Editing a nanobody against a Brevibacillus AraC family regulator

An arginine, positively charged and close to a negatively charged glutamate, stood on one helix of the binding site. The target was an AraC family transcriptional regulator from Brevibacillus, possibly a single domain of it, and the binder was a 125-residue nanobody. All structures and binding outcomes here were computed, not measured.

Target sequence: MKPAHRVLVDCQALLRRWPSEDELEQFKGQIAFQQLLCSLFEQTRTVEEEDSAAAIERSIEYLHEHYAEELTVQQLARQANLSVRQFTRLFKRATGKSPIGYLTAYRINRSKEELLSGGELLHTISRNSGFKDTHYFNRRFKQIVGLPPKQYARFRGYDTKIVTLHYVGLRRDYAGMATGDG

Starting binder: DVQLVESGGGLVQPGGSLRLSCAASGRSISSYAMGWFRQAPGKAREFVVAINRGGNTDDAVSLEGRFTISRDNAKNTVYLQINSLRPEDTAVYYCASGVLASRRLSRDPAVYLYWGQGTLVTVSS

This is the structural model for those sequences.
């Protein structure tokens, strides 16, 4: 990486002229040392920003793999080597949602796929998605999706015009559906 | 909150080309993975293409490279170029915004939290 080479070169240059009895050479050595410090500070700042962004990205991937388990912001922050406050701020900057808000939205999105697959009872889908309380699941699903989970599953495969007519809360603009009213 | 509005859909003859736009508002999209999905009536949403913040793209192999995504962060807009249109490309096309993606893009609609209302593309002779 560029910074490691630069630091090594700067260190070697400093060592070649240091120490010195000549006042002018001492002054030049102090300048070289300050230039090295500036390089290290810039390198550290850039690495910290990249490390934090990478840590948040890894936390999102971890969340995607473990969404059905009990997850806490404390656990995610610790894994990212960040305070809860820093983690929450950076996570919201990156995703637009708090960690808990993101987890809830992701769990709902996952339940949609399971509902469309069929074959499971609603409370089982709720539990498989990581919700402890089926009533909470139903409320959040309707709030986010616009339809209750049972109705979302029941009308899979129907013409979207028919679905929209029956479910105002999940209405998508029919101009974007098969009507050509774009 | 990110709001996405697709435009540019319409009726096109087989073999034609079409360019869709997705204008974003509310927040800058420069840090997000962006994707295009499509849904024919009565079918599940299907992944089309995605682009990460660095400009790397992933497209569905079954679409044979006919679909190209691009982004213009200064205009806060994502584009989908569709070439060699076929009748089976008839669908509602959705723009979606995800989170910061790893270097590997996701084809899974569950990781995209923000969706547009869609724009209809009809391919008919």
């Amino acid at each position: 990486m560029k910074p490691a080479h630069r630091v090594l070169v700067d260190c070697q240059a400093l060592l070649r002229r240091w120490p010195s009895e000549d006042e002018l050479e001492q002054f030049k050595g102090q300048i070289a040392f300050q230039q090295l410090l500036c390089s290290l500070f810039e390198q550290t700042r850039t690495v910290e920003e990249e490390d934090s962004a990478a840590a948040i990205e890894r936390s999102i991937e971890y969340l995607h793999e473990h969404y059905a388990e009990e997850l806490t912001v404390q656990q995610l922050a610790r894994q990212a080597n960040l305070s809860v406050r820093q983690f929450t701020r950076l996570f919201k900057r990156a995703t637009g949602k708090s960690p808990i808000g993101y987890l809830t939205a992701y769990r709902i999105n996952r339940s949609k796929e399971e509902l469309l697959s069929g074959g499971e009872l609603l409370h089982t889908i709720s539990r498989n998605s990581g919700f402890k309380d089926t009533h909470y699941f139903n409320r959040r699903f309707k709030q986010i999706v616009g339809l209750p989970p049972k109705q979302y599953a029941r009308f899979r495969g129907y013409d979207t015009k028919i679905v929209t007519l029956h479910y105002v809360g999940l209405r998508r603009d029919y101009a974007g559906m098969a009507t050509g009213d774009g | 909150d990110v709001q996405l509005v697709e435009s540019g859909g319409g009726l096109v003859q087989p073999g034609g080309s079409l360019r869709l736009s997705c204008a974003a508002s509310g927040r800058s999209i420069s840090s997000y993975a962006m994707g295009w999905f499509r849904q024919a009536p009565g079918k599940a949403r299907e992944f089309v293409v995605a682009i990460n913040r660095g400009g790397n793209t992933d497209d569905a192999v079954s679409l044979e490279g006919r679909f190209t995504i691009s982004r213009d962060n200064a205009k806060n807009t994502v584009y989908l170029q569709i070439n060699s249109l076929r009748p089976e490309d008839t669908a509602v096309y959705y723009c979606a915004s995800g989170v910061l993606a790893s270097r590997r893009l996701s084809r899974d609609p569950a990781v995209y939290l923000y969706w547009g209302q869609g724009t209809l593309v009809t391919v008919s002779s």

Numbering ran sequentially along each chain, without an antibody scheme, and every edit was to the binder. The starting design met the target mainly through CDR3, its third antigen-binding loop. Its Asp108 formed a salt bridge with that arginine, target Arg110, while its Val99, Leu100, Ala110, Val111, Leu113 and Tyr114 packed against the surrounding surface.

The first candidate combined Arg104→Lys and Val111→Lys in CDR3, and the prediction was improved binding. Position 104 had no lasting target contact with either side chain. Lys111 lay against target His64 as valine had, plausibly using its hydrocarbon stem, and binder Arg27 gained a hydrogen bond to the backbone of target Arg93. Neither edit could be credited alone, and both were carried into the running best.

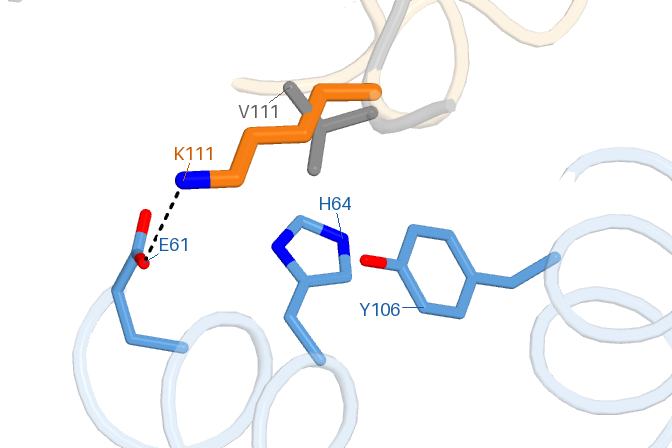
Val111→Lys near target Glu61, His64 and Tyr106, with the old side chain gray, the new one orange and target residues blue. Each close-up shows one of several predicted models, with close polar atoms joined by dashes; the text follows the consensus of the predictions, so the two can differ.

Ala110→Glu seemed, in the model, to diminish affinity sharply. This CDR3 alanine had nestled against target Tyr106, Asn109 and Arg110, its backbone hydrogen-bonded to Asn109. With glutamate, no reliable binding arrangement emerged. Although an acid might have paired with the arginine, the space was probably too small for it.

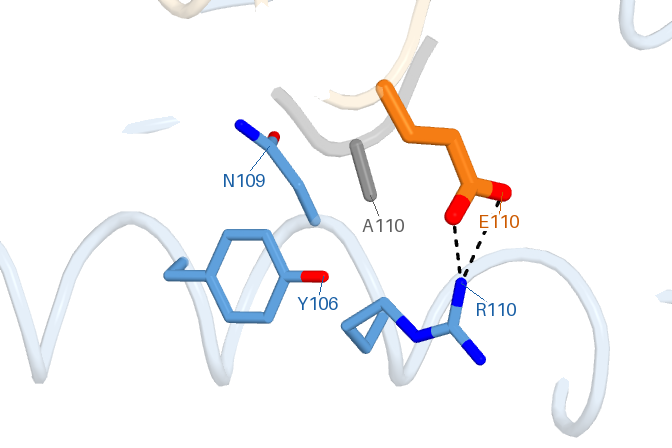
Ala110→Glu beside target Tyr106, Asn109 and Arg110.

With Asp108→Gly, binding was expected to fall far below that of the running best. The aspartate had bridged to target Arg110 despite sitting near the like charge of target Glu113. Glycine offered no partner for the arginine and may also have loosened the loop. The variant could not be placed on the target with any certainty.

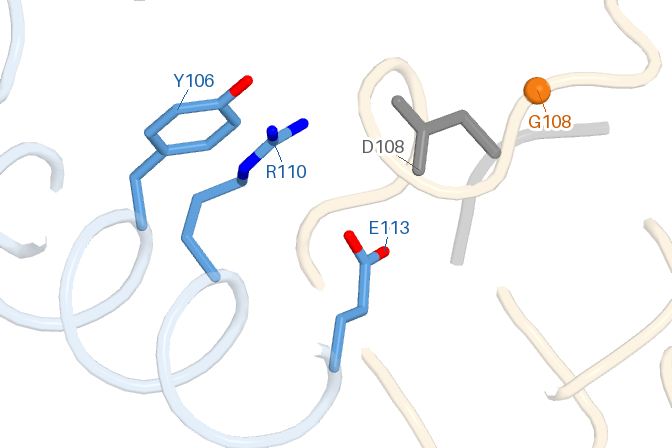
Asp108→Gly with target Tyr106, Arg110 and Glu113.

After Asp108→Val, the modelled binder held the target much more loosely than the running best did, and its position became uncertain. Valine restored some bulk and removed the acid next to target Glu113, but it could not form the salt bridge to target Arg110. Filling the space was apparently not enough.

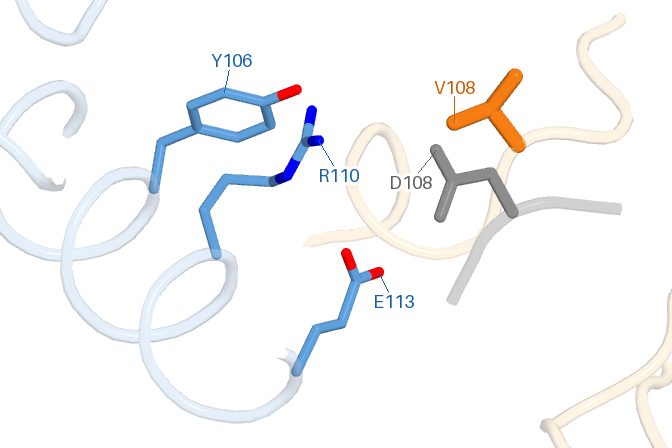
Asp108→Val facing target Tyr106, Arg110 and Glu113.

The next change was Val99→Phe with Asp108→Tyr, and the predicted hold was far looser. Val99, in CDR3, had rested on target Thr95 and Tyr102, where a phenyl ring would have needed more room. No dependable complex was obtained. Since the salt bridge to target Arg110 was removed too, the result said little about position 99.

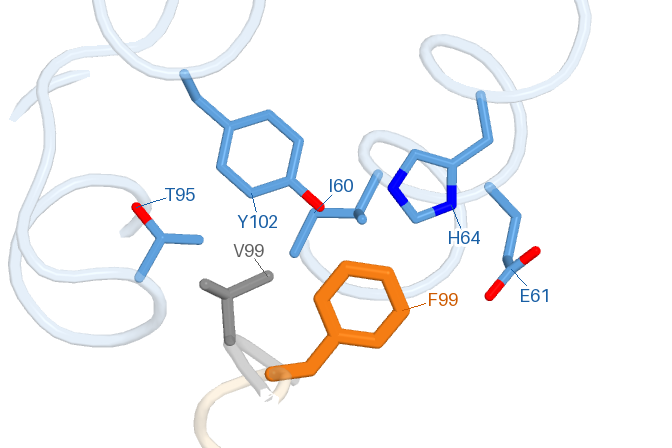
Val99→Phe, laid onto the earlier design's pose, near target Ile60, His64, Thr95 and Tyr102.

Asp108→Asn yielded a much looser predicted binder, again with no trustworthy placement. Asparagine is nearly the same size and shape as aspartate and can still make hydrogen bonds, but it is neutral. This suggested that the negative charge facing target Arg110 was part of what the position required.

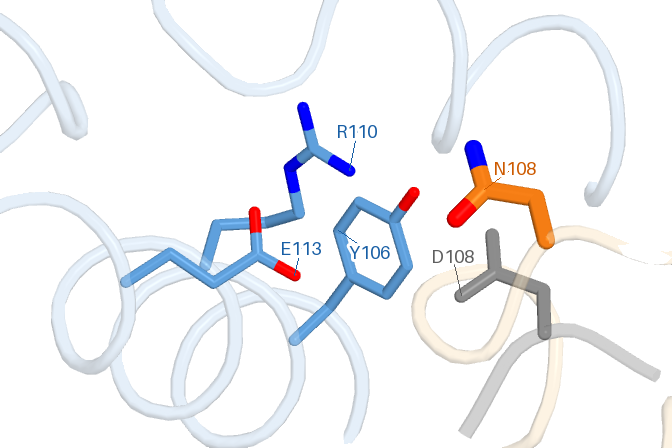
Asp108→Asn near target Tyr106, Arg110 and Glu113.

For Tyr32→Val, in CDR1, the model indicated essentially unaltered binding. The tyrosine had only grazed target Ala94, Thr95 and Gly96, and valine made no persistent contact. The ring evidently contributed little at this edge of the interface. The running best kept Tyr32.

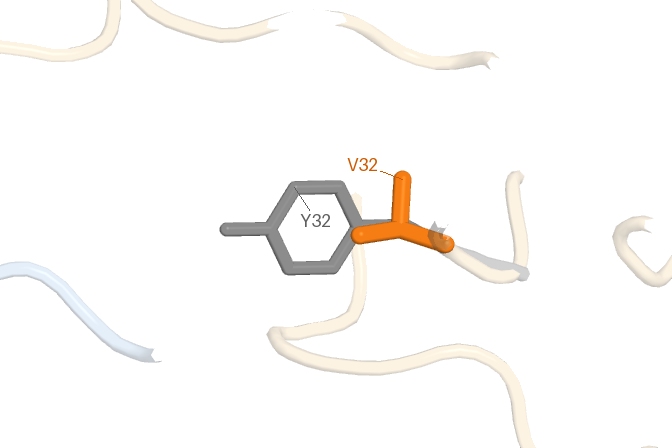
Tyr32→Val, with the old binder laid onto the new pose and no target residue close enough to draw.

Tyr114→Thr appeared to leave predicted affinity roughly intact. The CDR3 tyrosine had leaned on target Lys97, whereas the shorter threonine found no regular partner. The binder shifted, losing the packing of its Val99 on target Thr95 but also drawing its Arg45 away from the like charge of target Lys112. These effects may have cancelled, and the edit was not kept.

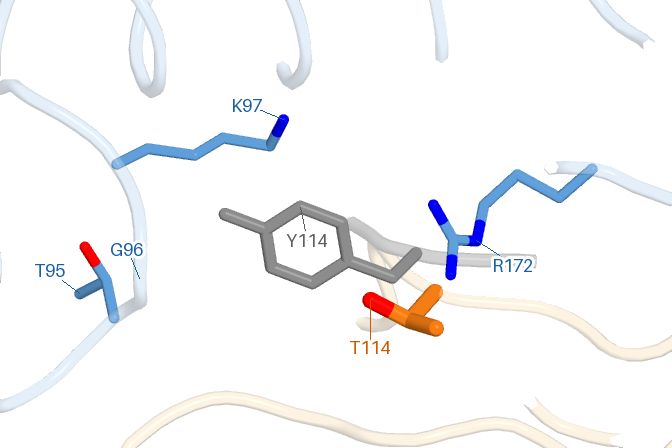
Tyr114→Thr with target Thr95, Gly96, Lys97 and Arg172.

Once Tyr112→Asn was introduced in CDR3, binding was expected to increase relative to the running best. The tyrosine had hydrogen-bonded through its backbone to target Asn109, which the asparagine only brushed. The binder moved, however, and its framework settled against a target loop. Binder Gln39 switched its hydrogen bond from the backbone of Arg156 to that of Gly157, binder Pro41 packed on Tyr158, and binder Gly42 made a backbone-to-backbone bond with Arg156.

The move cost binder Arg27 its bond to target Arg93, and binder Val99 its contact with target Tyr102. The benefit probably came from the new seating, perhaps allowed by removing a bulky ring. Asn112 was carried forward.

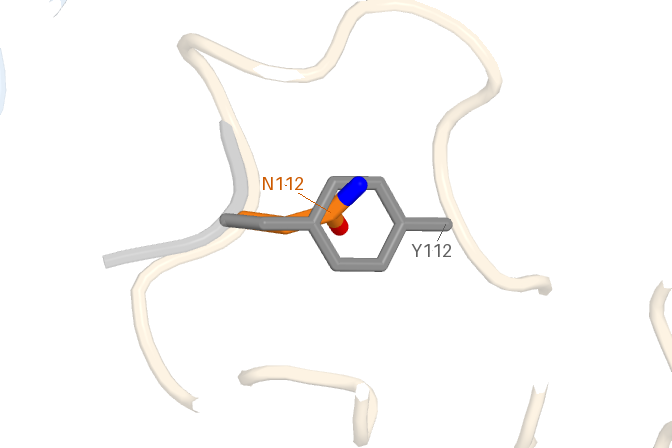
Tyr112→Asn, with no target residue close enough to draw.

After Asp108→Ile and Ala110→Tyr together, the computed hold was far weaker than that of the new running best, and no clear binding mode remained. Isoleucine could not pair with target Arg110, and tyrosine put a large ring where a methyl group had fitted against target Asn109 and Arg110. Either edit might have been enough.

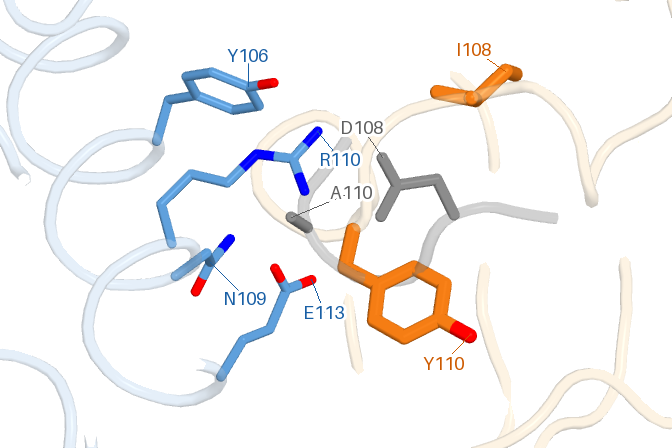
Asp108→Ile and Ala110→Tyr, laid onto the earlier design's pose, with target Tyr106, Asn109, Arg110 and Glu113.

Another candidate paired Asp108→Tyr with Ala110→Tyr, and its predicted grip was much looser. Aromatic rings can stack against arginine, but the model found no convincing way to seat these two at target Arg110. The salt bridge and the close alanine fit had been given up together, so their effects could not be separated.

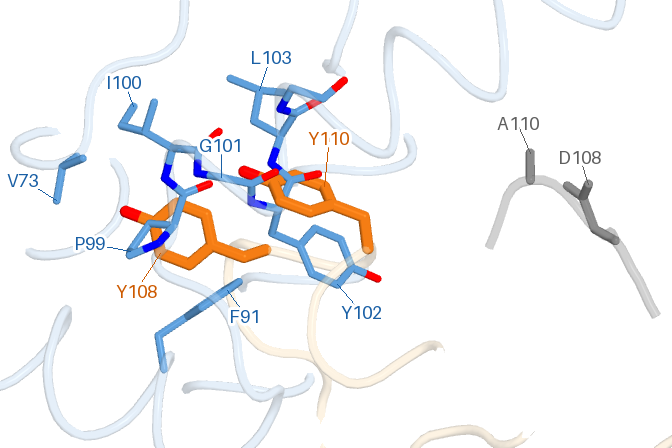
Asp108→Tyr and Ala110→Tyr, laid onto the earlier design's pose, with target residues including Val73, Phe91, Tyr102 and Leu103.

Asp108→Glu, applied alone, produced a far looser binder in the prediction, with no reliable orientation. Glutamate kept the negative charge but added one methylene group. The extra reach may have spoiled the pairing with target Arg110 or brought the acid too near target Glu113. Taken with the asparagine result, this implied that both charge and length mattered.

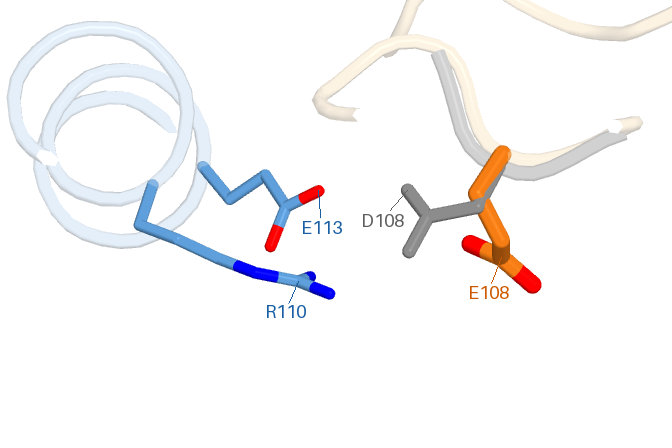
Asp108→Glu, laid onto the earlier design's pose, beside target Arg110 and Glu113.

The computed result for Asp108→Phe with Leu113→Arg was severely impaired binding, and the complex was left undefined. Leu113, in CDR3, had packed on target Lys97 and Tyr102, so arginine risked placing a positive charge beside a lysine. Replacing Asp108 could have explained the result by itself, however, which left the arginine's effect unknown.

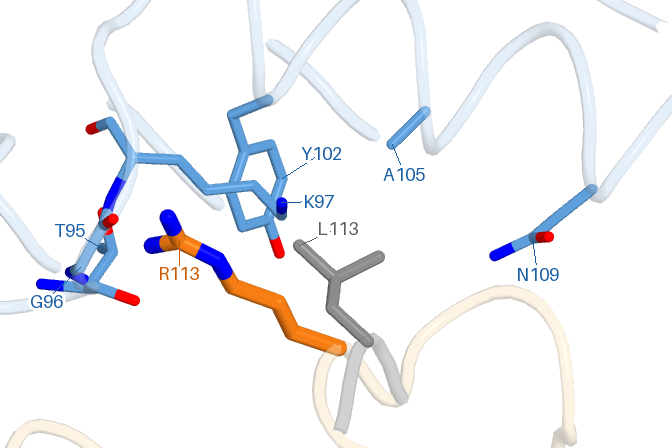
Leu113→Arg, laid onto the earlier design's pose, near target Lys97, Tyr102, Ala105 and Asn109.

Leu100→Phe with Lys111→His, both in CDR3, seemed to reduce modelled affinity greatly. Leu100 had fitted among target Glu57, Ile60 and Ala94, and Lys111 had lain along target His64 and Tyr106. The variant found no well-defined place on the target. Rigid rings may have suited these surfaces less well than aliphatic chains, though neither edit was tested alone.

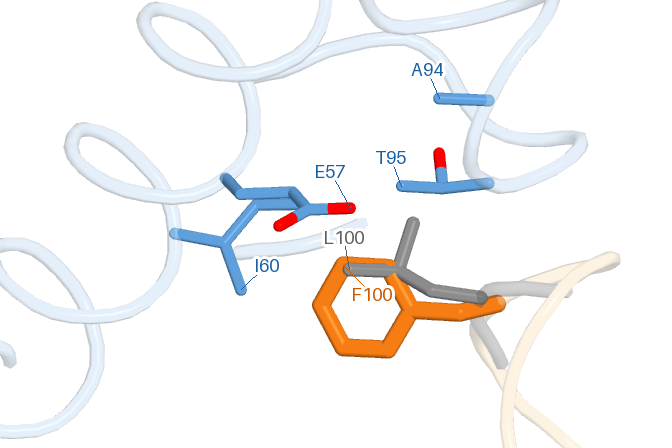
Leu100→Phe among target Glu57, Ile60, Ala94 and Thr95.

With Tyr114→Phe, binding was expected to decrease relative to the running best. By this stage the tyrosine both packed on target Thr95 and hydrogen-bonded to its backbone. Phenylalanine kept the packing but lacked the hydroxyl for the bond. Binder Gln39 also lost its bond to target Gly157, and binder Arg103 its salt bridge with target Glu57. The hydroxyl probably helped steady this seating. Threonine had been tolerated here earlier, but before the binder moved and the tyrosine acquired that bond.

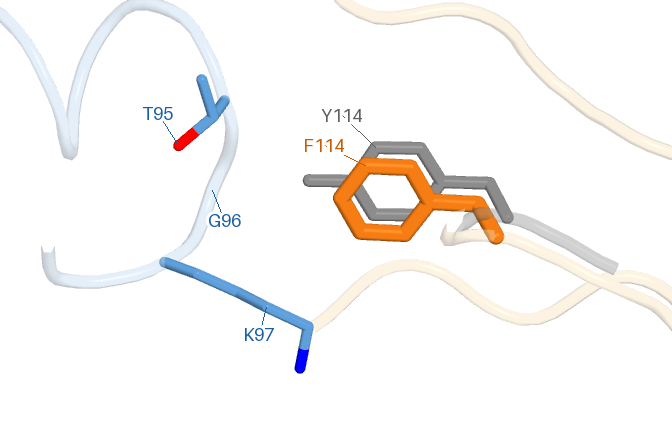
Tyr114→Phe next to target Thr95, Gly96 and Lys97.

After Ala110→Leu, the binder was predicted to hold on far more loosely than the running best, and it could not be positioned reliably. Leucine is nonpolar like alanine, yet it fared as poorly as glutamate had. Bulk was the likely common cause, crowding target Asn109 and Arg110 where the binder's backbone had to approach for its hydrogen bond.

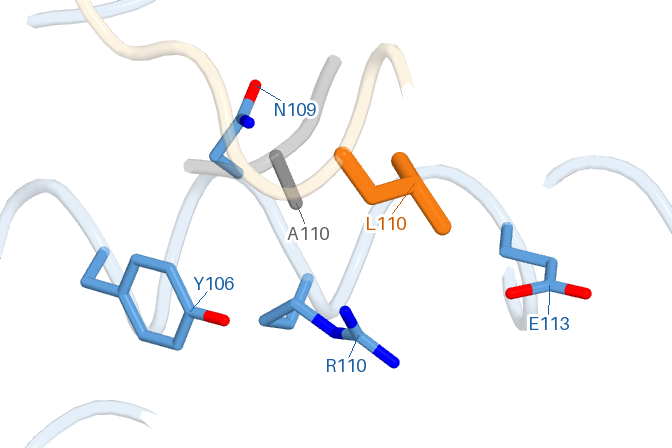
Ala110→Leu against target Tyr106, Asn109, Arg110 and Glu113.

The change Ser102→Arg, in CDR3, gave a tighter predicted hold. The serine had hydrogen-bonded to target Glu57, whereas the arginine made no stable target contact, so the contacts did not explain the gain. Longer-range attraction to that glutamate was one possibility. The edit was kept.

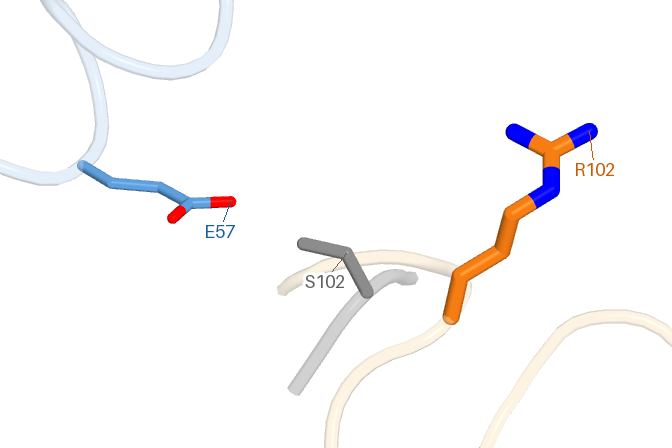
Ser102→Arg near target Glu57.

That candidate was the best overall, carrying Ser102→Arg, Arg104→Lys, Val111→Lys and Tyr112→Asn. It was predicted to bind far better than the starting design, with a confidently modelled interface.

Final binder: DVQLVESGGGLVQPGGSLRLSCAASGRSISSYAMGWFRQAPGKAREFVVAINRGGNTDDAVSLEGRFTISRDNAKNTVYLQINSLRPEDTAVYYCASGVLARRKLSRDPAKNLYWGQGTLVTVSS

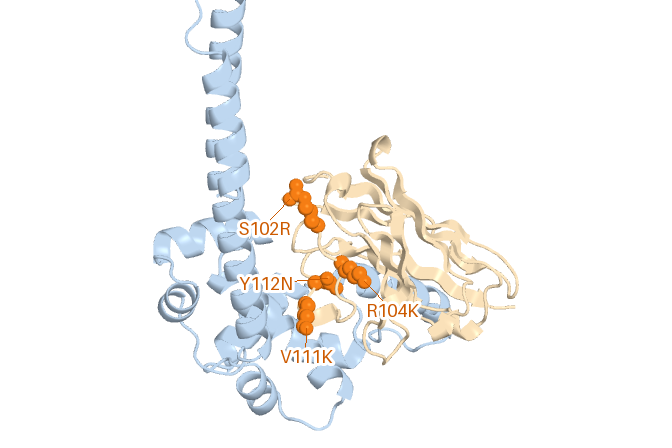
The whole final complex, with the target pale blue, the binder pale orange and the side chains that differ from the start as orange spheres.

Above all, the predictions favored a precise fit at the target helix bearing Tyr106, Asn109 and Arg110. This meant aspartate at binder position 108 for the salt bridge, and a small alanine at 110, whose backbone bonded to target Asn109, as did that of binder Asn112 in the final design. Every replacement tried at 108 or 110 was strongly disfavored, so neutral or longer side chains at the first and bulkier ones at the second were the clearest things to avoid.

Around that core, the favored design kept aliphatic packing from binder Val99 on target Thr95, Leu100 on target Ile60 and Ala94, Lys111 on target His64, and Leu113 on target Lys97 and Tyr102, although these positions were edited only in pairs. Binder Arg103 paired with target Glu57, and arginine was preferred to serine next door at binder position 102. In the final seating, the predictions also favored a tyrosine hydroxyl at binder position 114 for the backbone of target Thr95, and asparagine over tyrosine at binder position 112, with framework residues Gln39, Pro41, Gly42 and Val92 resting against the target's Arg156 to Ile162 segment.